Q: The target is a DUF2787 domain-containing protein from Aeromonadaceae, possibly just one domain of it, and the binder is a nanobody.

Target sequence: MSNRDIALNWQGLSLPVSRQLAVCLTDLLNGHHPAWPQARAVTMNFRDPDYGPESGGFHPVEIRLQRQGNLWSLVYITDFSYVGMGDYAELAKEVDFDFSSQEGLVAYAHVVPLSELGEFYELWEGNFLTYLSLGVYAITVATG

Starting nanobody: EVQLVESGGGLVQAGGSLRLSCVASGINIGGNPMAWYRQPPGNERDWVATIIGEFTLYADSVKGRFTVSRDNAKNTLYLQMNSLEPEDTATYYCWDAKAQIWGQGTLVTVSS

This is the structural model for those sequences.
């Protein structure tokens, strides 16, 4: 299956997903697609290997895509961070943009309609794309 | 010691206004997602408002009447409450979502 057969469906989304993000995700799909022509879902993980509760660093991000036919659609974008103090710090979902349910999670706990988070999403996405361009993440792409 | 301390509660007539404060000590709240909750007498604690940076979210029951804000120089979170109704009677709690700590609460009573 060639790169020309892969398309990301990013029209009609409740959030202002940028063309830059769509290109980045398409490039990641193309880099892994030849080994898995039957894949119907992928999960991408963006991890700063030095991120920790004491050291800080760049928050882990997970993006899931699902395929139907020749199109890939966003399922969710999740940003994680440590919550709690000292030895009790735990990694938790800080922000979740769930396109399948049309719900957003913010501040670890508050679920609101995804459509209310457009301005917040733009800020989040801008930061993510900046960090991606700086090469701070170890990126893995897994099927299923 | 890490603490959040609410103040500004009291008795107010319906239609009135109050401003609640939540002063943090032992931690810096700048940059943390912060929230207000309230617990009406005999009921569960309900979410009221959240602030993340300059972005704010409100429960439907308080939209247009309440405003959350903070002053990072004073390490203080605020809740401005206008057009108060008897249903707003509750103990109001400050919450730092990142540190996962609660304040001890301040009582607001709205009389009809």
């Amino acid at each position: 299956m060639s790169n020309r057969d892969i398309a990301l469906n990013w029209q009609g989304l409740s959030l202002p997903v940028s063309r830059q993000l769509a290109v980045c995700l398409t490039d990641l799909l193309n880099g892994h697609h030849p080994a898995w022509p039957q894949a119907r879902a992928v999960t991408m993980n963006f991890r700063d290997p030095d991120y920790g509760p004491e050291s800080g660093g760049f928050h882990p991000v997970e993006i899931r895509l699902q395929r139907q036919g020749n199109l890939w659609s966003l399922v969710y974008i999740t940003d994680f961070s440590y919550v709690g103090m000292g030895d009790y710090a735990e990694l938790a979902k800080e922000v979740d943009f769930d396109f399948s349910s049309q719900e957003g999670l913010v501040a670890y706990a508050h679920v609101v309609p995804l459509s209310e988070l457009g301005e917040f999403y733009e800020l989040w996405e801008g930061n993510f794309l900046t960090y991606l361009s700086l090469g701070v993440y170890a990126i893995t792409v897994a099927t299923g | 010691e890490v603490q959040l301390v609410e103040s500004g509660g009291g008795l107010v007539q319906a239609g009135g206004s109050l401003r609640l404060s939540c002063v943090a000590s032992g931690i810096n709240i700048g940059g943390n997602p912060m929230a207000w909750y309230r617990q009406p007498p005999g009921n569960e604690r309900d979410w009221v408002a959240t602030i993340i940076g300059e972005f704010t979210l409100y429960a439907d029951s308080v939209k247009g009447r309440f405003t959350v804000s903070r002053d990072n120089a004073k390490n203080t979170l605020y809740l401005q409450m206008n057009s108060l109704e008897p249903e707003d009677t509750a103990t109001y709690y400050c919450w730092d979502a990142k540190a996962q700590i609660w304040g001890q609460g301040t009582l607001v009573t709205v009389s009809s």

Where is the site?

A: It spans the target's strand and loop residues around Tyr82 to Met85 and Val106 to His110, plus helical Leu117 and Phe120. All structures and binding effects here are model predictions, untested by experiment. Numbering runs sequentially along each chain, not by an antibody scheme.

Q: Mutations are always in the nanobody. What does I27F do in CDR1, where Ile27 grazes the target's Met85?

A: The variant is less likely to bind, by the model, and has no reliable pose. The aromatic ring may be too bulky for this loop.

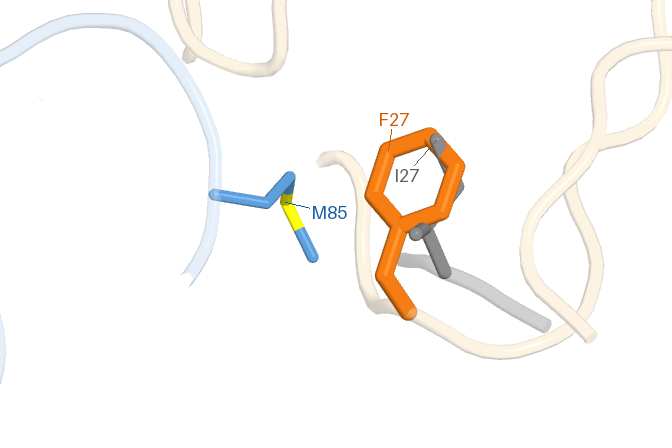
I27F beside the target's Met85, with the old side chain gray, the new one orange and target residues blue. Each close-up shows one of several predicted models, with close polar atoms joined by dashes; the discussion ignores those that don't recur across predictions.

Q: And F55T in CDR2? Phe55 rests against the target's Leu117 and Phe120.

A: It comes out behind in the prediction, with no convincing placement. A small, polar threonine probably covers that hydrophobic patch poorly.

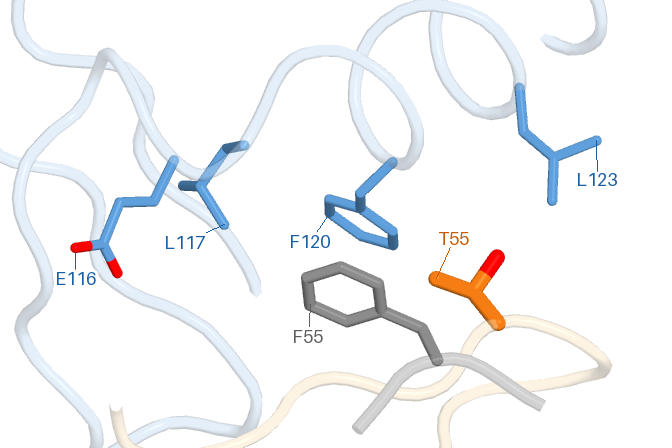
F55T with the target's Glu116, Leu117, Phe120 and Leu123.

Q: In CDR3, Ala99 brushes the target's Gly84 and Met85. What about A99I?

A: The prediction is essentially unchanged. Isoleucine packs against Met85 without apparent benefit, so the parent sequence keeps alanine.

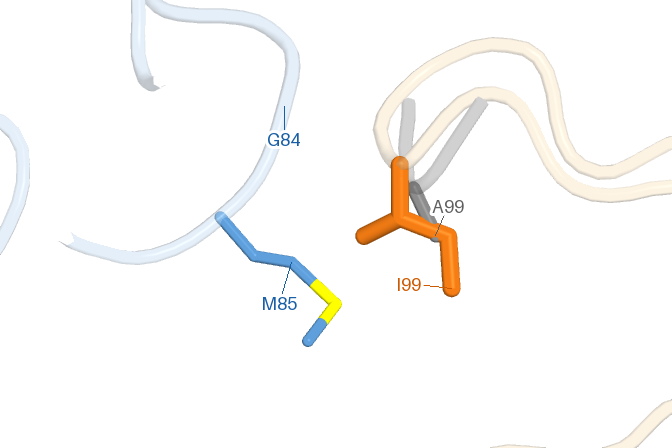
A99I near the target's Gly84 and Met85.

Q: How does A35P fare, given that CDR1's Ala35 hardly reaches the target's His110?

A: It is computed to be unfavorable, and no dependable pose emerges. Proline lacks a backbone NH and may disturb the nanobody's strand here.

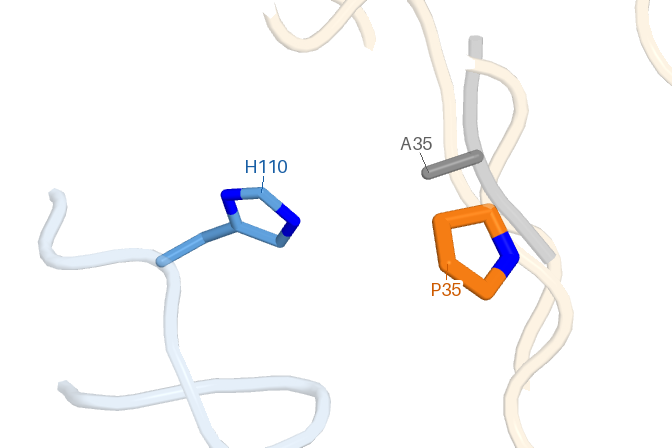
A35P near the target's His110.

Q: Ala97 in CDR3 lies against the target's Tyr108. What happens with A97V?

A: This variant falls behind in the prediction, its position on the target uncertain. The branched side chain may crowd the tyrosine.

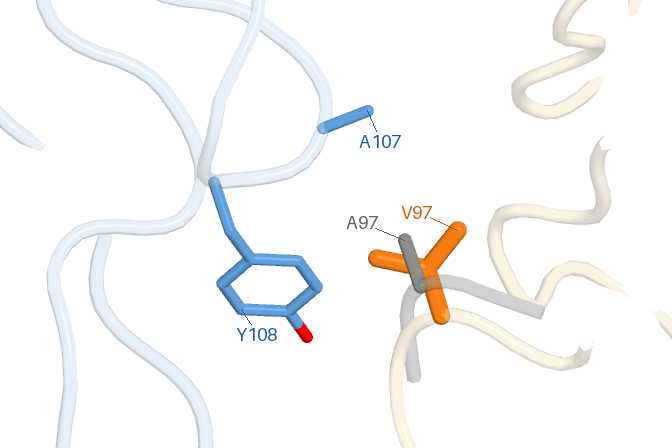
A97V with the target's Ala107 and Tyr108.

Q: What about G53Q in CDR2, where Gly53 makes no consistent target contact?

A: It comes out far ahead in the prediction and becomes the parent sequence. Gln53 reaches the target's Leu123. The nanobody's Pro33 and Ile52 also gain contact with Glu94, and its Leu57 with Val106, suggesting that the longer side chain helps settle the surrounding interface.

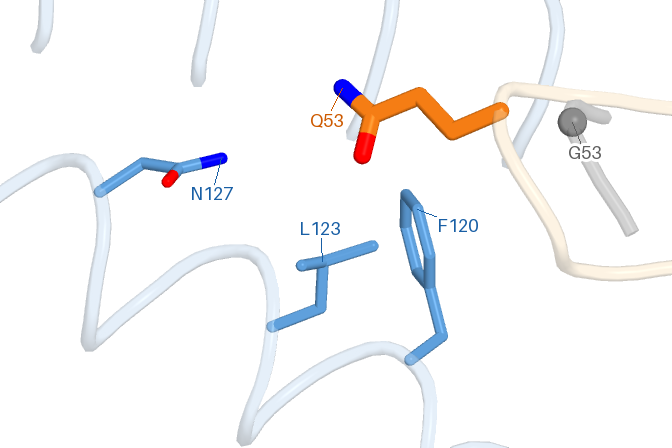
G53Q with the target's Phe120, Leu123 and Asn127.

Q: CDR3's Lys98 hydrogen-bonds to the target's Tyr82 backbone, pairs backbone to backbone with Gly84 and leans on Tyr108. What does K98P do?

A: By the model, binding becomes far less likely. Proline retains the Gly84 and Tyr108 contacts but loses the bond to Tyr82, probably an important anchor.

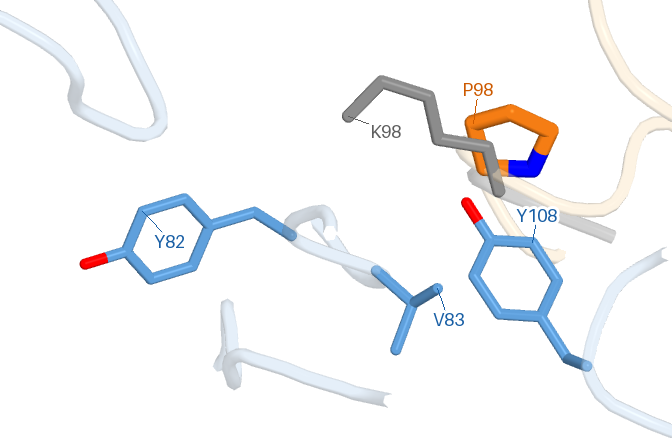
K98P with the target's Tyr82, Val83 and Tyr108.

Q: And P33D in CDR1? Pro33 nestles against the target's Glu94, Ala107 and Tyr108.

A: The mutation is computed to be unfavorable. Aspartate touches the same residues but brings a negative charge close to Glu94, which likely repels it. Among other shifts, the nanobody's Gln53 leaves Leu123 and hydrogen-bonds to Glu94, while its Trp47 loses a hydrogen bond to His110.

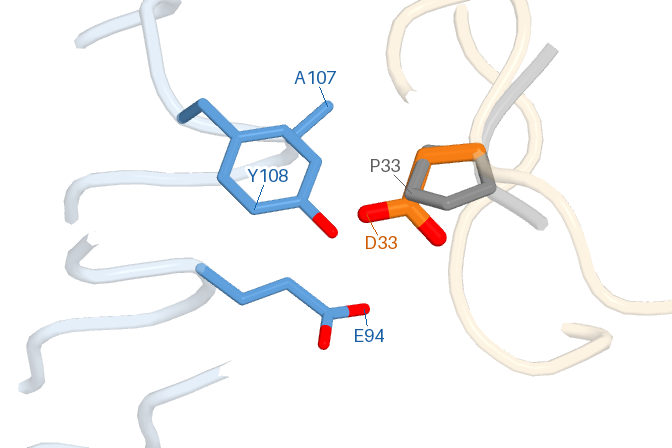
P33D with the target's Glu94, Ala107 and Tyr108.

Q: Ile52 in CDR2 touches the target's Glu94 and Phe120. How does I52V compare?

A: The model makes it less likely to bind. Valine keeps Phe120, but both it and the nanobody's Pro33 lose Glu94. Isoleucine's extra carbon seems necessary to span the gap.

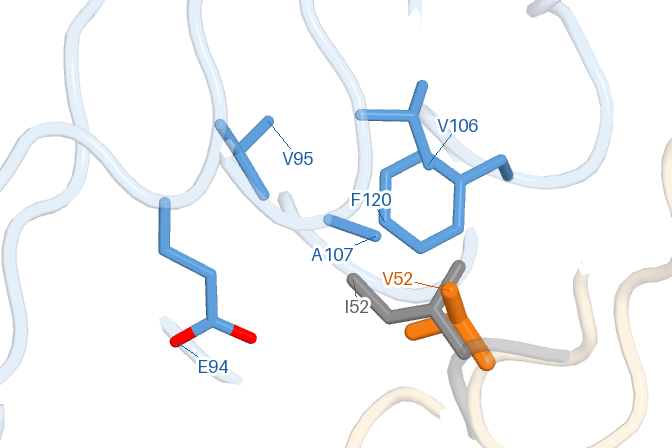
I52V with the target's Glu94, Val95, Val106, Ala107 and Phe120.

Q: What does A97V do with Gln53 present? Ala97 still contacts the target's Tyr108.

A: Here it is computed to be strongly unfavorable. Valine still meets Tyr108, but the nanobody's Pro33 loses Glu94. Both tries suggest little room beyond a methyl group.

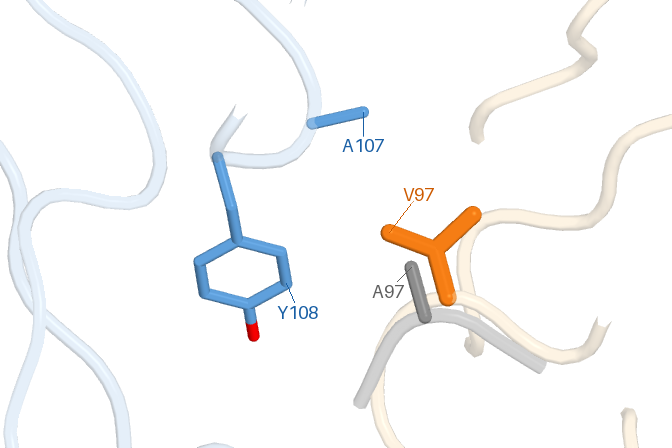
A97V in the Gln53 background, with the target's Ala107 and Tyr108.

Q: What about K98N, replacing the lysine that engages the target's Tyr82, Gly84 and Tyr108?

A: It lands far behind in the prediction. Asparagine keeps both hydrogen bonds but loses Tyr108, the pose shifts, and the nanobody's Gln100 leaves Val83. Lysine may suit this parent because it offers both hydrogen bonding and a long chain for packing, whereas proline and asparagine each supply only part.

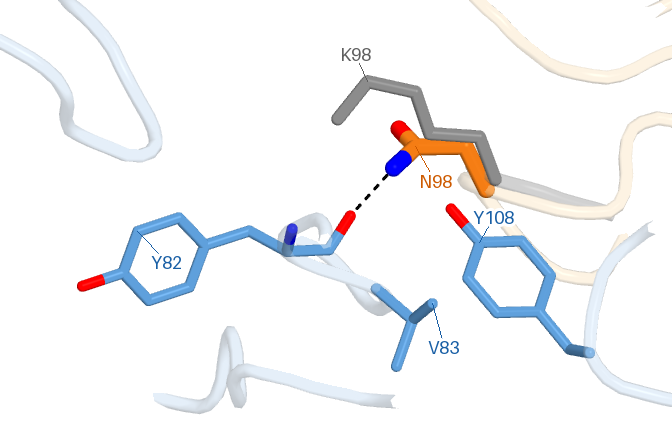
K98N with the target's Tyr82, Val83 and Tyr108.

Q: And F55T in the Gln53 background, where Phe55 covers the target's Leu117 and Phe120?

A: Again the variant is less likely to bind, by the model. Threonine holds only Phe120. The nanobody's Leu57 picks up Leu117 and other neighbors adjust, but its Trp47 and Thr50 lose their hydrogen bonds to His110. The rearrangement apparently cannot replace the ring.

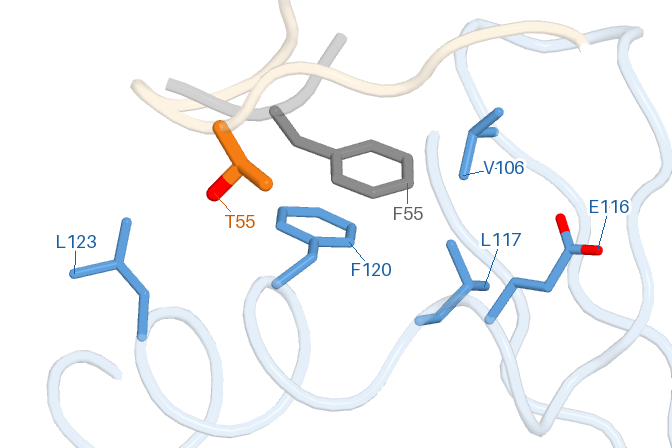
F55T in the Gln53 background, with the target's Val106, Glu116, Leu117, Phe120 and Leu123.

Q: Leu57 in CDR2 sits against the target's Val106, His110 and Val112. What follows from L57G?

A: The mutation is computed to be highly unfavorable, leaving no trustworthy pose. Glycine probably leaves this largely nonpolar patch uncovered and loosens the backbone.

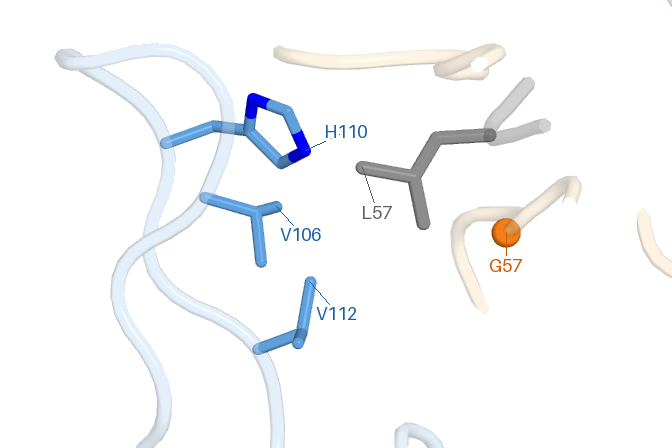
L57G with the target's Val106, His110 and Val112.

Q: What about T50V? CDR2's Thr50 both hydrogen-bonds to and presses against the target's His110.

A: It trails far behind in the prediction. Valine preserves the packing but has no hydroxyl for the bond. The nanobody's Tyr37 now bonds to His110 in place of Trp47, while Gln53 loses Leu123 and Leu57 loses Val106. That wider disturbance may matter more than the single bond.

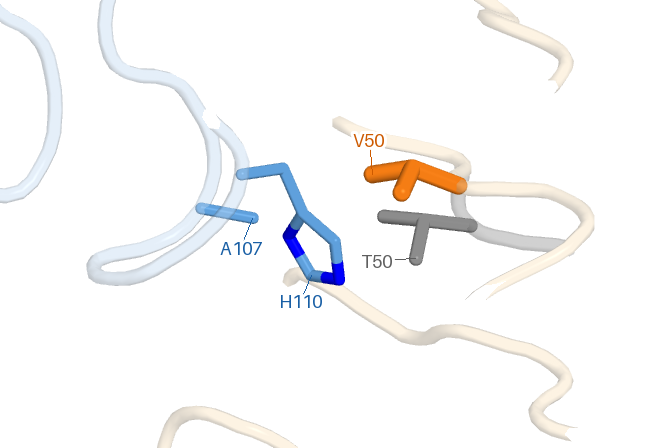
T50V with the target's Ala107 and His110.

Q: Ile101 in CDR3 has no persistent target contact. How does I101G do?

A: Binding is much less likely, by the model, and the complex has no well-defined arrangement. Target contacts don't explain this; isoleucine may support the loop's own shape.

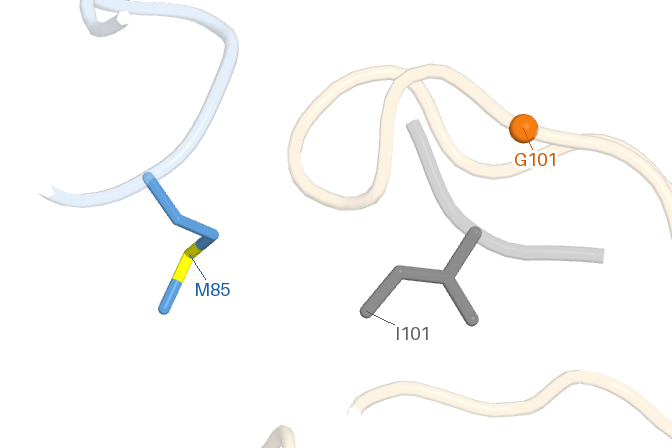
I101G with the target's Met85.

Q: What does P33L do, replacing the proline against the target's Glu94, Ala107 and Tyr108?

A: It comes out far behind in the prediction, without a credible pose. Since aspartate also fares poorly, proline's compactness and rigidity probably matter, beyond its lack of charge.

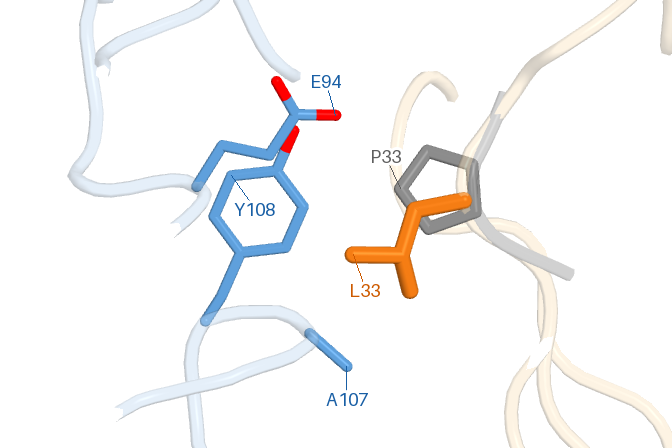
P33L with the target's Glu94, Ala107 and Tyr108.

Q: And E54G in CDR2, where Glu54 has no lasting contact with the target?

A: This variant is far more likely to bind, by the model, and is carried forward. Gly54 only skims the target's Leu123, but the nanobody's Gln53 gains a hydrogen bond to Asp79 and Ile52 adds Val106 and Ala107. Its Trp47 and Thr50 give up their bonds to His110, so those are not indispensable. Glycine may let the loop turn more easily, and it removes a negative charge near an acidic part of the target.

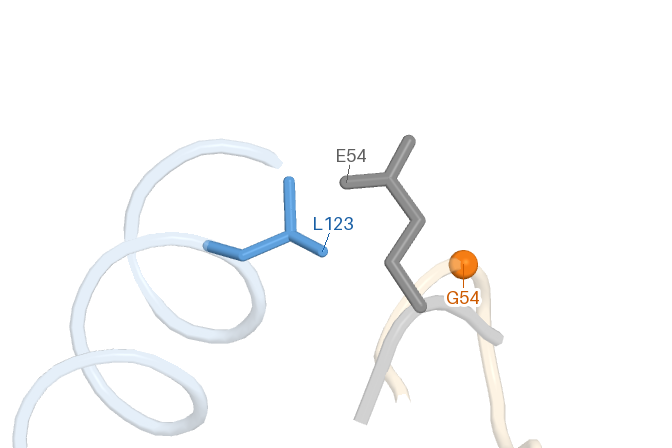
E54G near the target's Leu123.

Q: Which design is best overall?

A: The one combining G53Q and E54G, which comes out far ahead of the start in the prediction and has a confidently modelled interface.

Its sequence: EVQLVESGGGLVQAGGSLRLSCVASGINIGGNPMAWYRQPPGNERDWVATIIQGFTLYADSVKGRFTVSRDNAKNTLYLQMNSLEPEDTATYYCWDAKAQIWGQGTLVTVSS

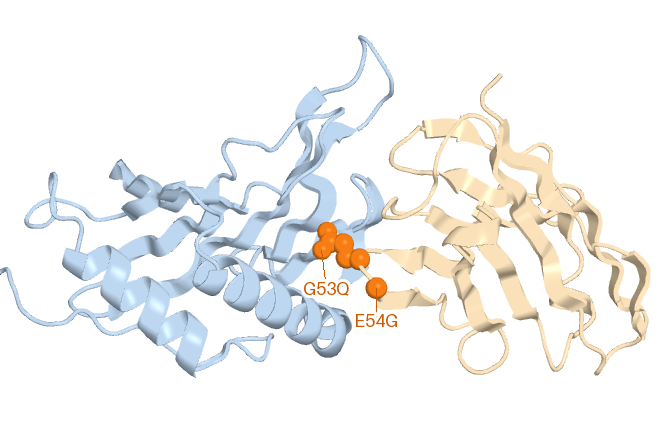
The final complex, with the target pale blue, the nanobody pale orange and side chains that differ from the start as orange spheres.

Q: What does this target want from a binder?

A: The predictions favor a hydrophobic CDR2 face. The nanobody's Ile52 reaches the target's Glu94, Val106, Ala107 and Phe120; its aromatic Phe55 covers Glu119, Phe120 and Leu123; and its Leu57 covers Val106 and Leu117. Within that loop, they favor Gln53, which hydrogen-bonds to the target's Asp79 and Glu94, followed by a flexible, uncharged Gly54.

Around the target's Tyr108, they favor compact nanobody residues, Pro33 and Ala97. Alongside, the nanobody's Lys98 bonds to the backbone of Tyr82 and Gly84, while position 99 tolerates alanine or isoleucine.

They disfavor shrinking nanobody positions 52, 55 or 57, adding bulk at 27, 33 or 97, replacing Lys98 with proline or asparagine, and placing an acid beside the target's Glu94. Proline at 35, valine at 50 and glycine at 101 are also predicted to hurt, so even nanobody positions with little contact in the final complex deserve care.